Target, a BLUF domain-containing protein: MQLTSVTYTSLARANLPQAELETIQELSRAQNRAADITGLLVFNGTHFLQVVEGPERAIQGLIDRLRQDPRHSGFEIRDQRKVVSRSFPDWQMELIQVAPSLFEAREAIVDCLPDTVSDVIHMRLLRMTELISTISFQN

Starting minibinder: QERYSFFYFSDPERAREFARSALRFLLDLAEFYGSRRAERIARDLLDALDRGEVSFDDDPDGISLVDVIALFLYILDYIFRRYPRR

A model of the two together, with the target as the first chain:
Amino acid sequence: MQLTSVTYTSLARANLPQAELETIQELSRAQNRAADITGLLVFNGTHFLQVVEGPERAIQGLIDRLRQDPRHSGFEIRDQRKVVSRSFPDWQMELIQVAPSLFEAREAIVDCLPDTVSDVIHMRLLRMTELISTISFQN
Amino acid sequence: QERYSFFYFSDPERAREFARSALRFLLDLAEFYGSRRAERIARDLLDALDRGEVSFDDDPDGISLVDVIALFLYILDYIFRRYPRR
């Protein structure tokens, strides 16, 4: 059986309720378990980004349904690859909601990283809080 | 059992597991698209995580799951901007 990995972005419907987001996750989790699909779903307040992994036919069927789902628009596949193994084998579908610029803990990340981690990585971690709210999944 | 929708600060072991998965995905993606910079960043972080050199405790001085998610999205956006869909 060939595993396929797909990453897509889309624009969520305006004013999507929190309860509907939770329903989307619960329904996705049940459907994905039945179809042997794993991955994650990220919602940043305006856009969805989803990674899905599984058997090619199951993934194609899911994509066909997602293209017709009125809860979002602007569906765009950003990456589609055949893969040897899953990246998220223990994640049947987790909704991750990202809040803008969150935590003083980010300023302390450098102090918690080992000295063997490169300076480039330290600098990027320090700046991530300022960039997360401006990340757009549509170019 | 807690819902996973909006909590990623309640369990450092789950955060570590997710971080490993996310960094492995980024590494595979960076290698596929030939992004040496993204590959180096993902590899360095994955190596540090595997050596126990990154903390995901709820300590305010530690790296949280939100930090890992932010890094994941940042590197992913970088790759998608530099290597548009072919």
């Amino acid at each position: 059986m060939q595993l396929t990995s797909v990453t897509y972005t889309s624009l969520a419907r305006a004013n999507l309720p929190q309860a509907e987001l939770e329903t989307i996750q619960e329904l996705s989790r049940a459907q994905n378990r039945a179809a042997d699909i794993t991955g994650l779903l990220v919602f940043n307040g305006t856009h969805f980004l989803q990674v899905v992994e599984g058997p090619e036919r199951a993934i194609q069927g899911l994509i066909d349904r997602l293209r017709q789902d009125p809860r979002h628009s602007g569906f765009e596949i950003r990456d589609q690859r055949k893969v040897v193994s899953r990246s998220f084998p223990d994640w049947q579908m987790e909704l991750i909601q990202v809040a803008p610029s969150l935590f003083e803990a980010r300023e302390a990340i450098v102090d918690c990283l080992p000295d063997t981690v490169s300076d480039v990585i330290h600098m990027r971690l320090l700046r991530m809080t300022e960039l997360i709210s401006t990340i757009s999944f549509q170019n | 059992q807690e819902r996973y929708s909006f909590f990623y600060f309640s369990d450092p072991e789950r955060a570590r597991e997710f971080a490993r998965s996310a960094l492995r995905f980024l590494l595979d993606l960076a290698e596929f698209y030939g992004s040496r910079r993204a590959e180096r960043i993902a590899r360095d972080l994955l190596d540090a995580l595997d050596r126990g050199e990154v903390s995901f405790d709820d300590d305010p001085d530690g790296i949280s799951l939100v930090d890992v998610i932010a890094l994941f999205l940042y590197i992913l956006d970088y790759i998608f901007r530099r290597y548009p869909r072919r």

All structures and outcomes below are computed predictions, with no experimental test behind them.

## Step 1: S5 and D61

The binder substitutions S5→Y in helix 1 and D61→P in a loop were predicted to be neutral, and the starting design remained the parent. Tyrosine lay against target Q97 and V98, where serine had only grazed Q97, while proline lost a marginal contact with target C112. The binder shifted, and its L71 left target M128.

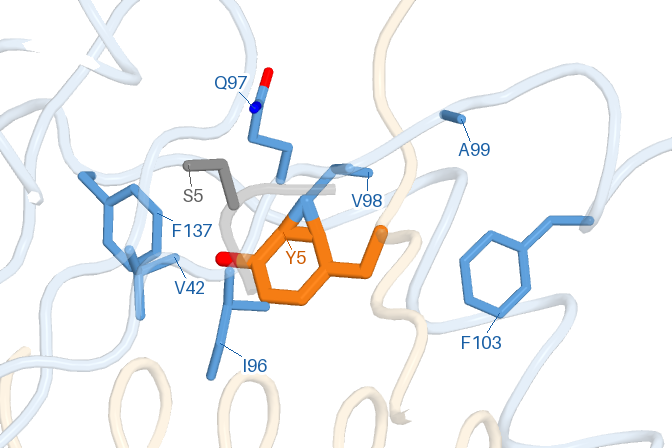
S5→Y, with the old binder overlaid on the new pose: old side chain gray, new one orange, and target residues, including Q97 and V98, blue. Throughout, dashed lines are the polar contacts of just the one model drawn; only those that persist from model to model count as bonds in the text.

## Step 2: F6 and G62

F6→Y in helix 1 and G62→E in a loop made no appreciable predicted difference and were dropped. In a shifted pose, position 6 lost target L95 and Q97, and position 62 no longer brushed target C112. Binder Y74 gained target I132, which may have compensated.

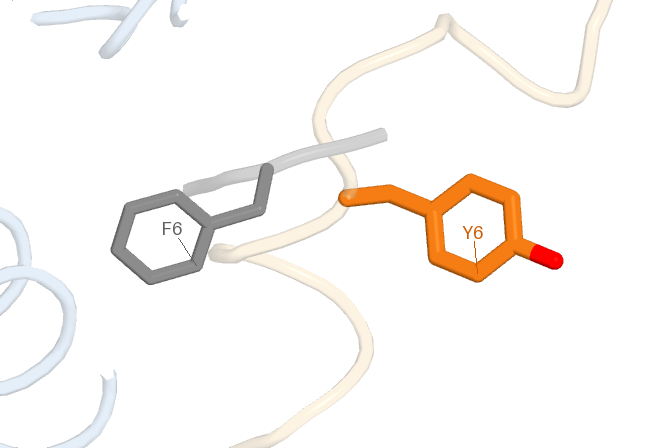
F6→Y, with the old binder overlaid on the new pose and no target residue near enough to show.

## Step 3: Y74 and R85

Y74→K in helix 4 and R85→L in a loop gave a predicted gain, producing a new parent. Tyrosine had contacted target R124, M128 and L131, hydrogen bonding to R124; as the pose shifted, lysine lay against target I132 and F137 instead. Leucine kept arginine's contact with target I77 and may have suited that nonpolar neighbor better, but neither substitution was tried alone.

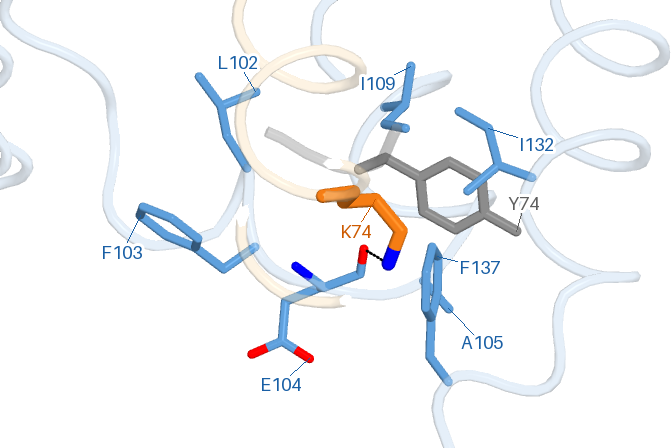
Y74→K near target F103, I109, I132 and F137.

## Step 4: A22, G62 and L71

A22→M in helix 2, G62→Q in a loop and L71→Y in helix 4 were favored by the calculation and carried forward. Methionine settled against target F88, which alanine had scarcely reached. Position 62 lost its faint contacts, and position 71 left target I132 without finding a steady partner.

In the altered pose, binder F6 met target Q97, adding a hydrogen bond between their backbones, and binder F7 met target I96. Either the fuller packing at position 22 or these helix 1 contacts could have contributed.

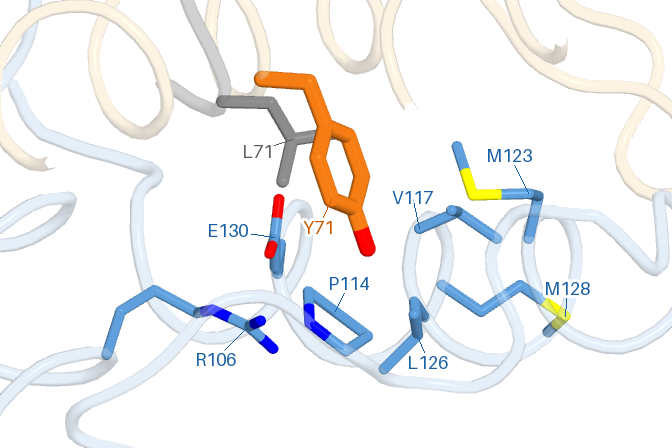
L71→Y with target R106, P114, V117 and M128.

## Step 5: R3 and L73

Combining R3→Y in helix 1 with L73→D in helix 4 caused a large predicted loss, so the parent stayed. Leucine had rested on target V42, V98 and F103; aspartate retained only F103. Placing a charge in this hydrophobic patch was the likely cost. However, the previously free position 3 now brushed target Q97, and binder F6 lost its backbone hydrogen bond to that residue.

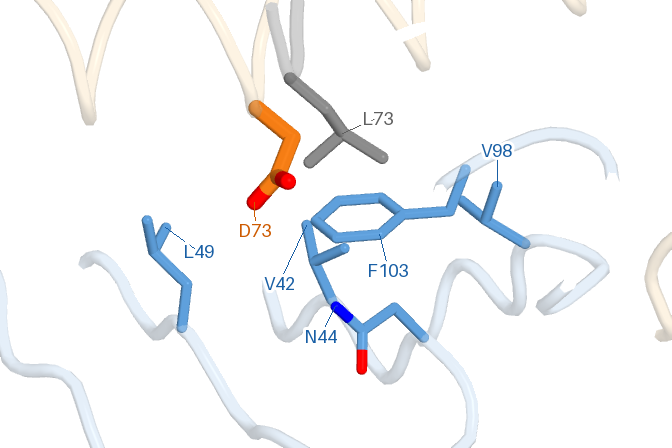
L73→D among target V42, L49, V98 and F103.

## Step 6: Y4 and D58

Y4→H in helix 1 and D58→E in a loop were neutral in the calculation and were not kept. Neither position had a steady target contact before or after, which probably explains their tolerance.

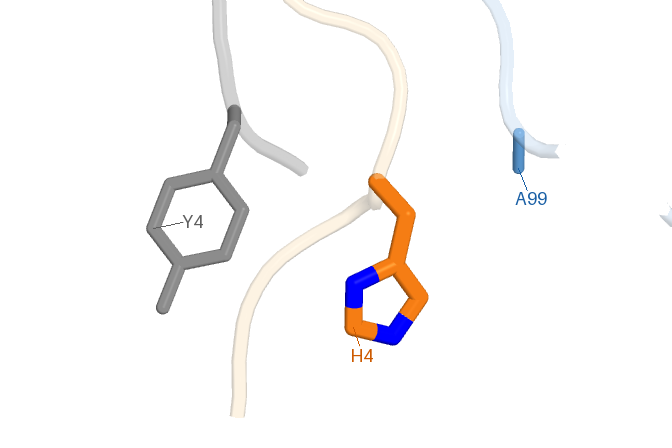
Y4→H near target A99, with the old binder overlaid on the new pose.

## Step 7: M22, F25 and I41

M22→F and F25→L in helix 2, with I41→M in helix 3, were strongly disfavored and discarded. The variant could not be placed reliably on the target. In the parent, M22 and F25 both touched target F88, F25 also reached target V51 and S87, and I41 grazed target P114. Moving the aromatic bulk may have spoiled the fit around F88, though the three effects were not separated.

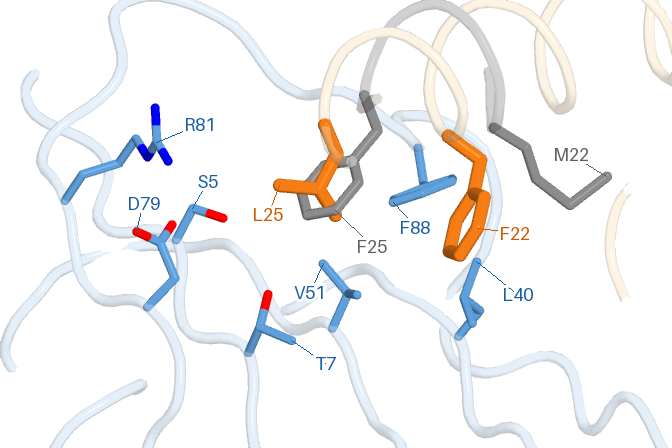
F25→L and M22→F with target L40, V51 and F88.

## Step 8: F18 and R37

F18→L in helix 2 and R37→L in helix 3 were predicted to be beneficial, and both entered the parent. The smaller L18 kept target F88 and W91 but gave up L40, E94 and I96. Position 37 traded a glancing contact with target P114 for one with L131.

As the binder moved, its R14 hydrogen bonded to the backbone of target D90, its K74 reached target I109, and its F6 left target Q97. The gain may reflect this repositioning, since the substituted residues' own contacts did not explain it.

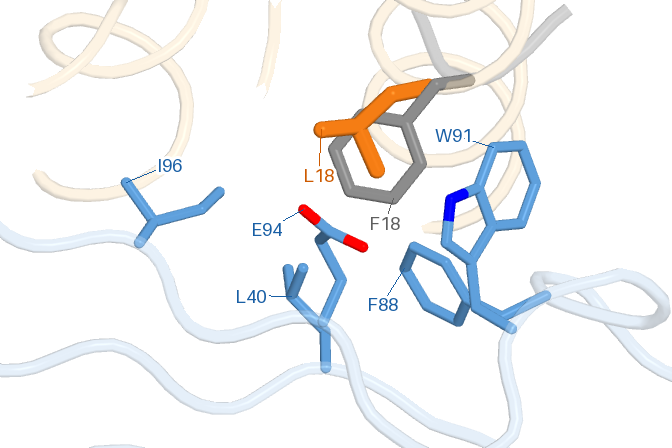
F18→L beside target L40, F88, W91, E94 and I96.

## Step 9: E17, F32 and D77

With E17→R and F32→Y in helix 2 and D77→A in helix 4, the prediction was essentially unchanged, and the parent was retained. Arginine stayed on target W91 and added a salt bridge to D90, tyrosine stayed on target R81, and alanine met target F137. In the shifted pose, binder R14 exchanged its hydrogen bond to target D90 for a salt bridge with E94, but approached the like-charged target R29. These changes may have canceled out.

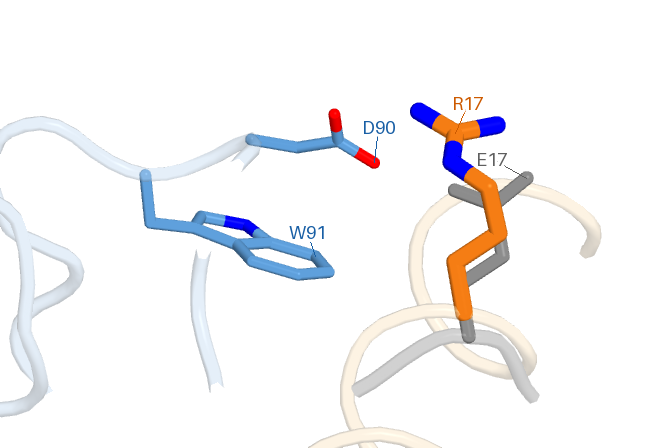
E17→R beside target D90 and W91.

## Step 10: R3 and A70

R3→Q in helix 1 and A70→Y in helix 4 were predicted to be neutral and were left behind. Glutamine just reached target A99. Tyrosine extended alanine's contact with target L102 to F103, R106 and I109, while binder K74 moved from target I109 to I132. There was apparently room for a ring, but broader contact brought no net advantage.

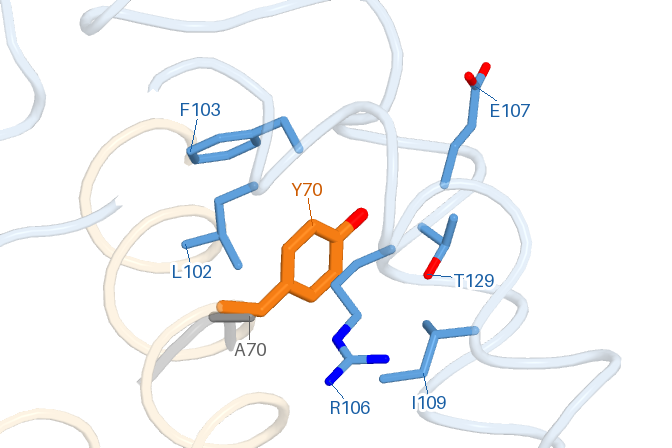
A70→Y among target L102, F103, R106 and I109.

## Step 11: F25 and I41

F25→E in helix 2 and I41→M in helix 3 produced a large predicted loss and were rejected. No dependable binding arrangement emerged. The parent's F25 had sat against target V51, S87 and F88, and its I41 against target M128. A carboxylate probably suited the ring's largely nonpolar site poorly, but I41→M was also present in step 7 and could have contributed both times.

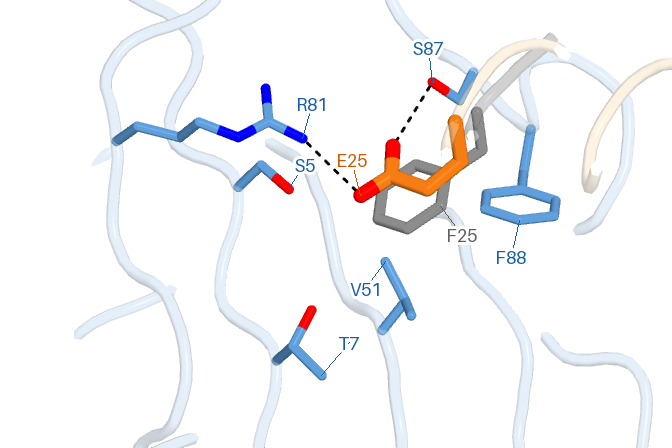
F25→E with target V51, S87 and F88.

## Step 12: L29 and D44

The pair L29→Y in helix 2 and D44→Q in helix 3 was predicted to be strongly deleterious and was dropped. Tyrosine kept leucine's contact with target D79. Aspartate had formed a salt bridge with target R124, whereas uncharged glutamine lay against target I121. Losing the charge pair was a plausible cause, as was the added bulk at position 29.

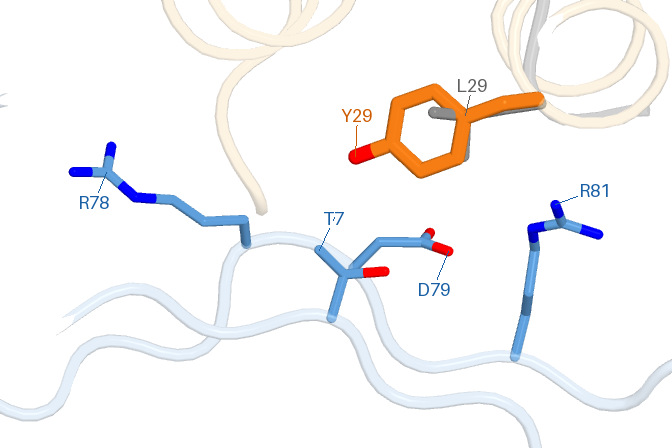
L29→Y near target T7, R78, D79 and R81.

## Step 13: A70, F72 and F80

A70→E, F72→P and F80→Y, all in helix 4, were heavily disfavored, leaving the parent in place. Position 70 moved from target L102 to V98, and position 72 lost target L40. Tyrosine kept target T7 and R78 and added a hydrogen bond to T7, while binder R14 lost its bond to target D90 as the pose changed. Proline may have distorted the helix, and glutamate may have been ill suited to its nonpolar neighbor.

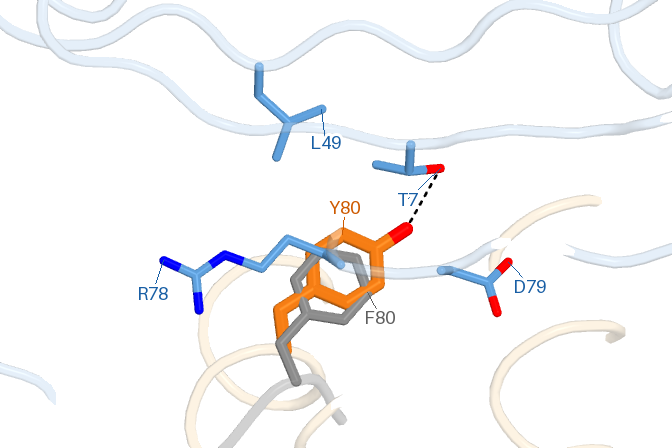
F80→Y beside target T7, L49, R78 and D79.

## Step 14: Q62 and Y78

Q62→R in a loop and Y78→F in helix 4 brought neither a predicted gain nor a loss and were not adopted. Position 62 lost a fleeting contact with target P114. Phenylalanine kept target L131 and added M128 and I132, suggesting that this hydrophobic surface did not need tyrosine's hydroxyl.

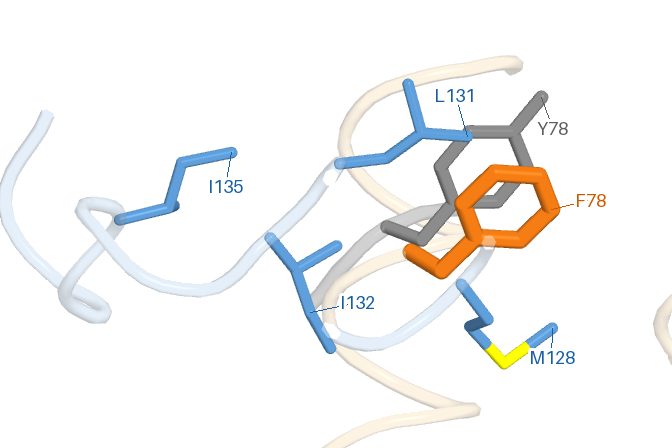
Y78→F with target M128, L131, I132 and I135.

## Step 15: R14, S21 and F80

R14→K and S21→P in helix 2, together with F80→Y in helix 4, led to a predicted loss and were set aside. Lysine preserved the hydrogen bond to target D90, and tyrosine stayed on target T7 and R78. Proline still touched target F88 and W91 but lacked serine's hydrogen bond to the backbone of target S87. That missing bond or helix strain may have been responsible, although the binder also shifted and its K74 left target I109.

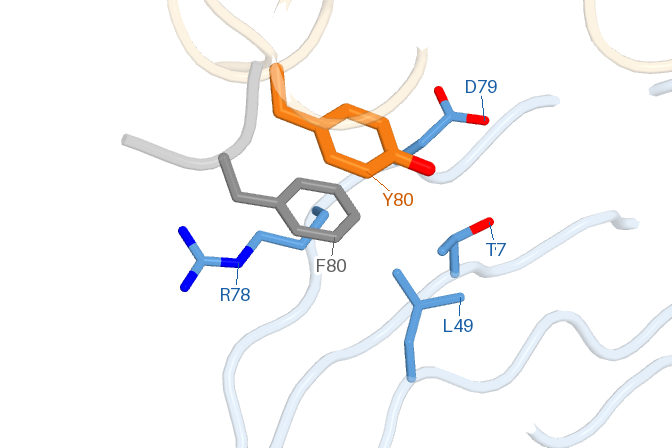
F80→Y with target T7, L49, R78 and D79.

## Step 16: Y8, I41 and D61

For Y8→L in helix 1, I41→V in helix 3 and D61→E in a loop, the predicted effect was neutral, and the parent stood. Position 8 remained peripheral, skimming target E94. Valine met target R124 and L125 instead of M128, and glutamate gained a backbone hydrogen bond with target T116, without evident benefit.

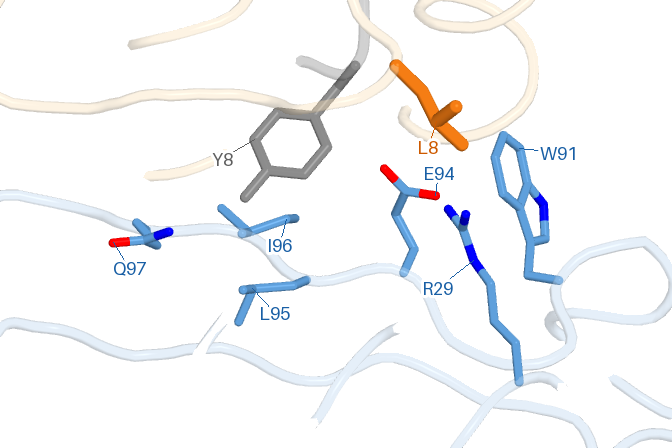
Y8→L near target E94, L95, I96 and Q97.

## Step 17: F25 and F80

F25→Y in helix 2 and F80→E in helix 4 resulted in a large predicted loss and were not kept. Tyrosine retained target V51, S87 and F88 and hydrogen bonded to T7. Glutamate lost target T7 and formed salt bridges with target R78 and R106, but sat near the like-charged target E76.

The shifted pose also brought target R106 into a salt bridge with binder D77 and close to binder R81. Repulsion, burial of polar groups or loss of the ring at position 80 may have outweighed the new bonds.

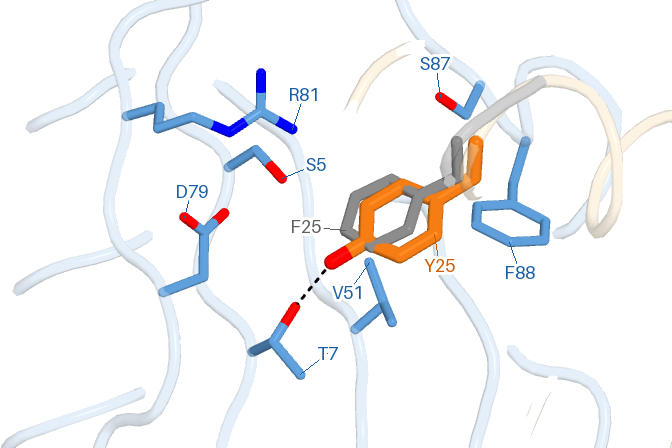
F25→Y among target T7, V51, S87 and F88.

## What the predictions favor

The best design, from step 8, showed a large predicted gain over the start and had a confidently modelled interface. It carried F18→L, A22→M, R37→L, G62→Q, L71→Y, Y74→K and R85→L.

Final sequence: QERYSFFYFSDPERARELARSMLRFLLDLAEFYGSRLAERIARDLLDALDRGEVSFDDDPDQISLVDVIAYFLKILDYIFRRYPLR

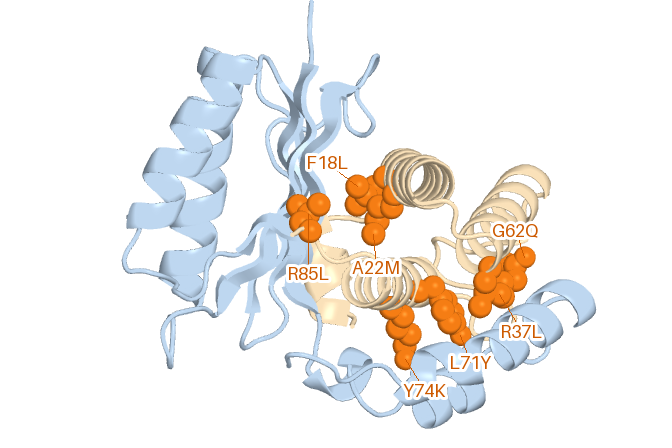
The final complex, with the target pale blue, the binder pale orange and side chains differing from the start as orange spheres.

The predictions favor a largely hydrophobic interface carried by binder helices 2 and 4. On helix 2, this meant aliphatic side chains at 18 and 22 and phenylalanine at 25, clustered around target F88. On helix 4, it meant nonpolar residues at 72, 73 and 76 against target L40, V42 and L49, respectively, and aromatic rings at 78 against target L131 and at 80 against target T7 and R78.

Polar groups complemented this packing. Binder R14 and S21 hydrogen bonded to the target backbone at D90 and S87, binder Y33 bonded to target D79, and binder D44 paired with target R124.

Because substitutions came in groups, individual preferences remain inferences. The calculations argue against acidic residues at binder positions 25, 73 and 80, proline within the contacting helices, and removal of the ring at 25 or the charge at 44. Positions 61 and 62 tolerated variety, and extra contacts or salt bridges did not by themselves ensure a predicted gain.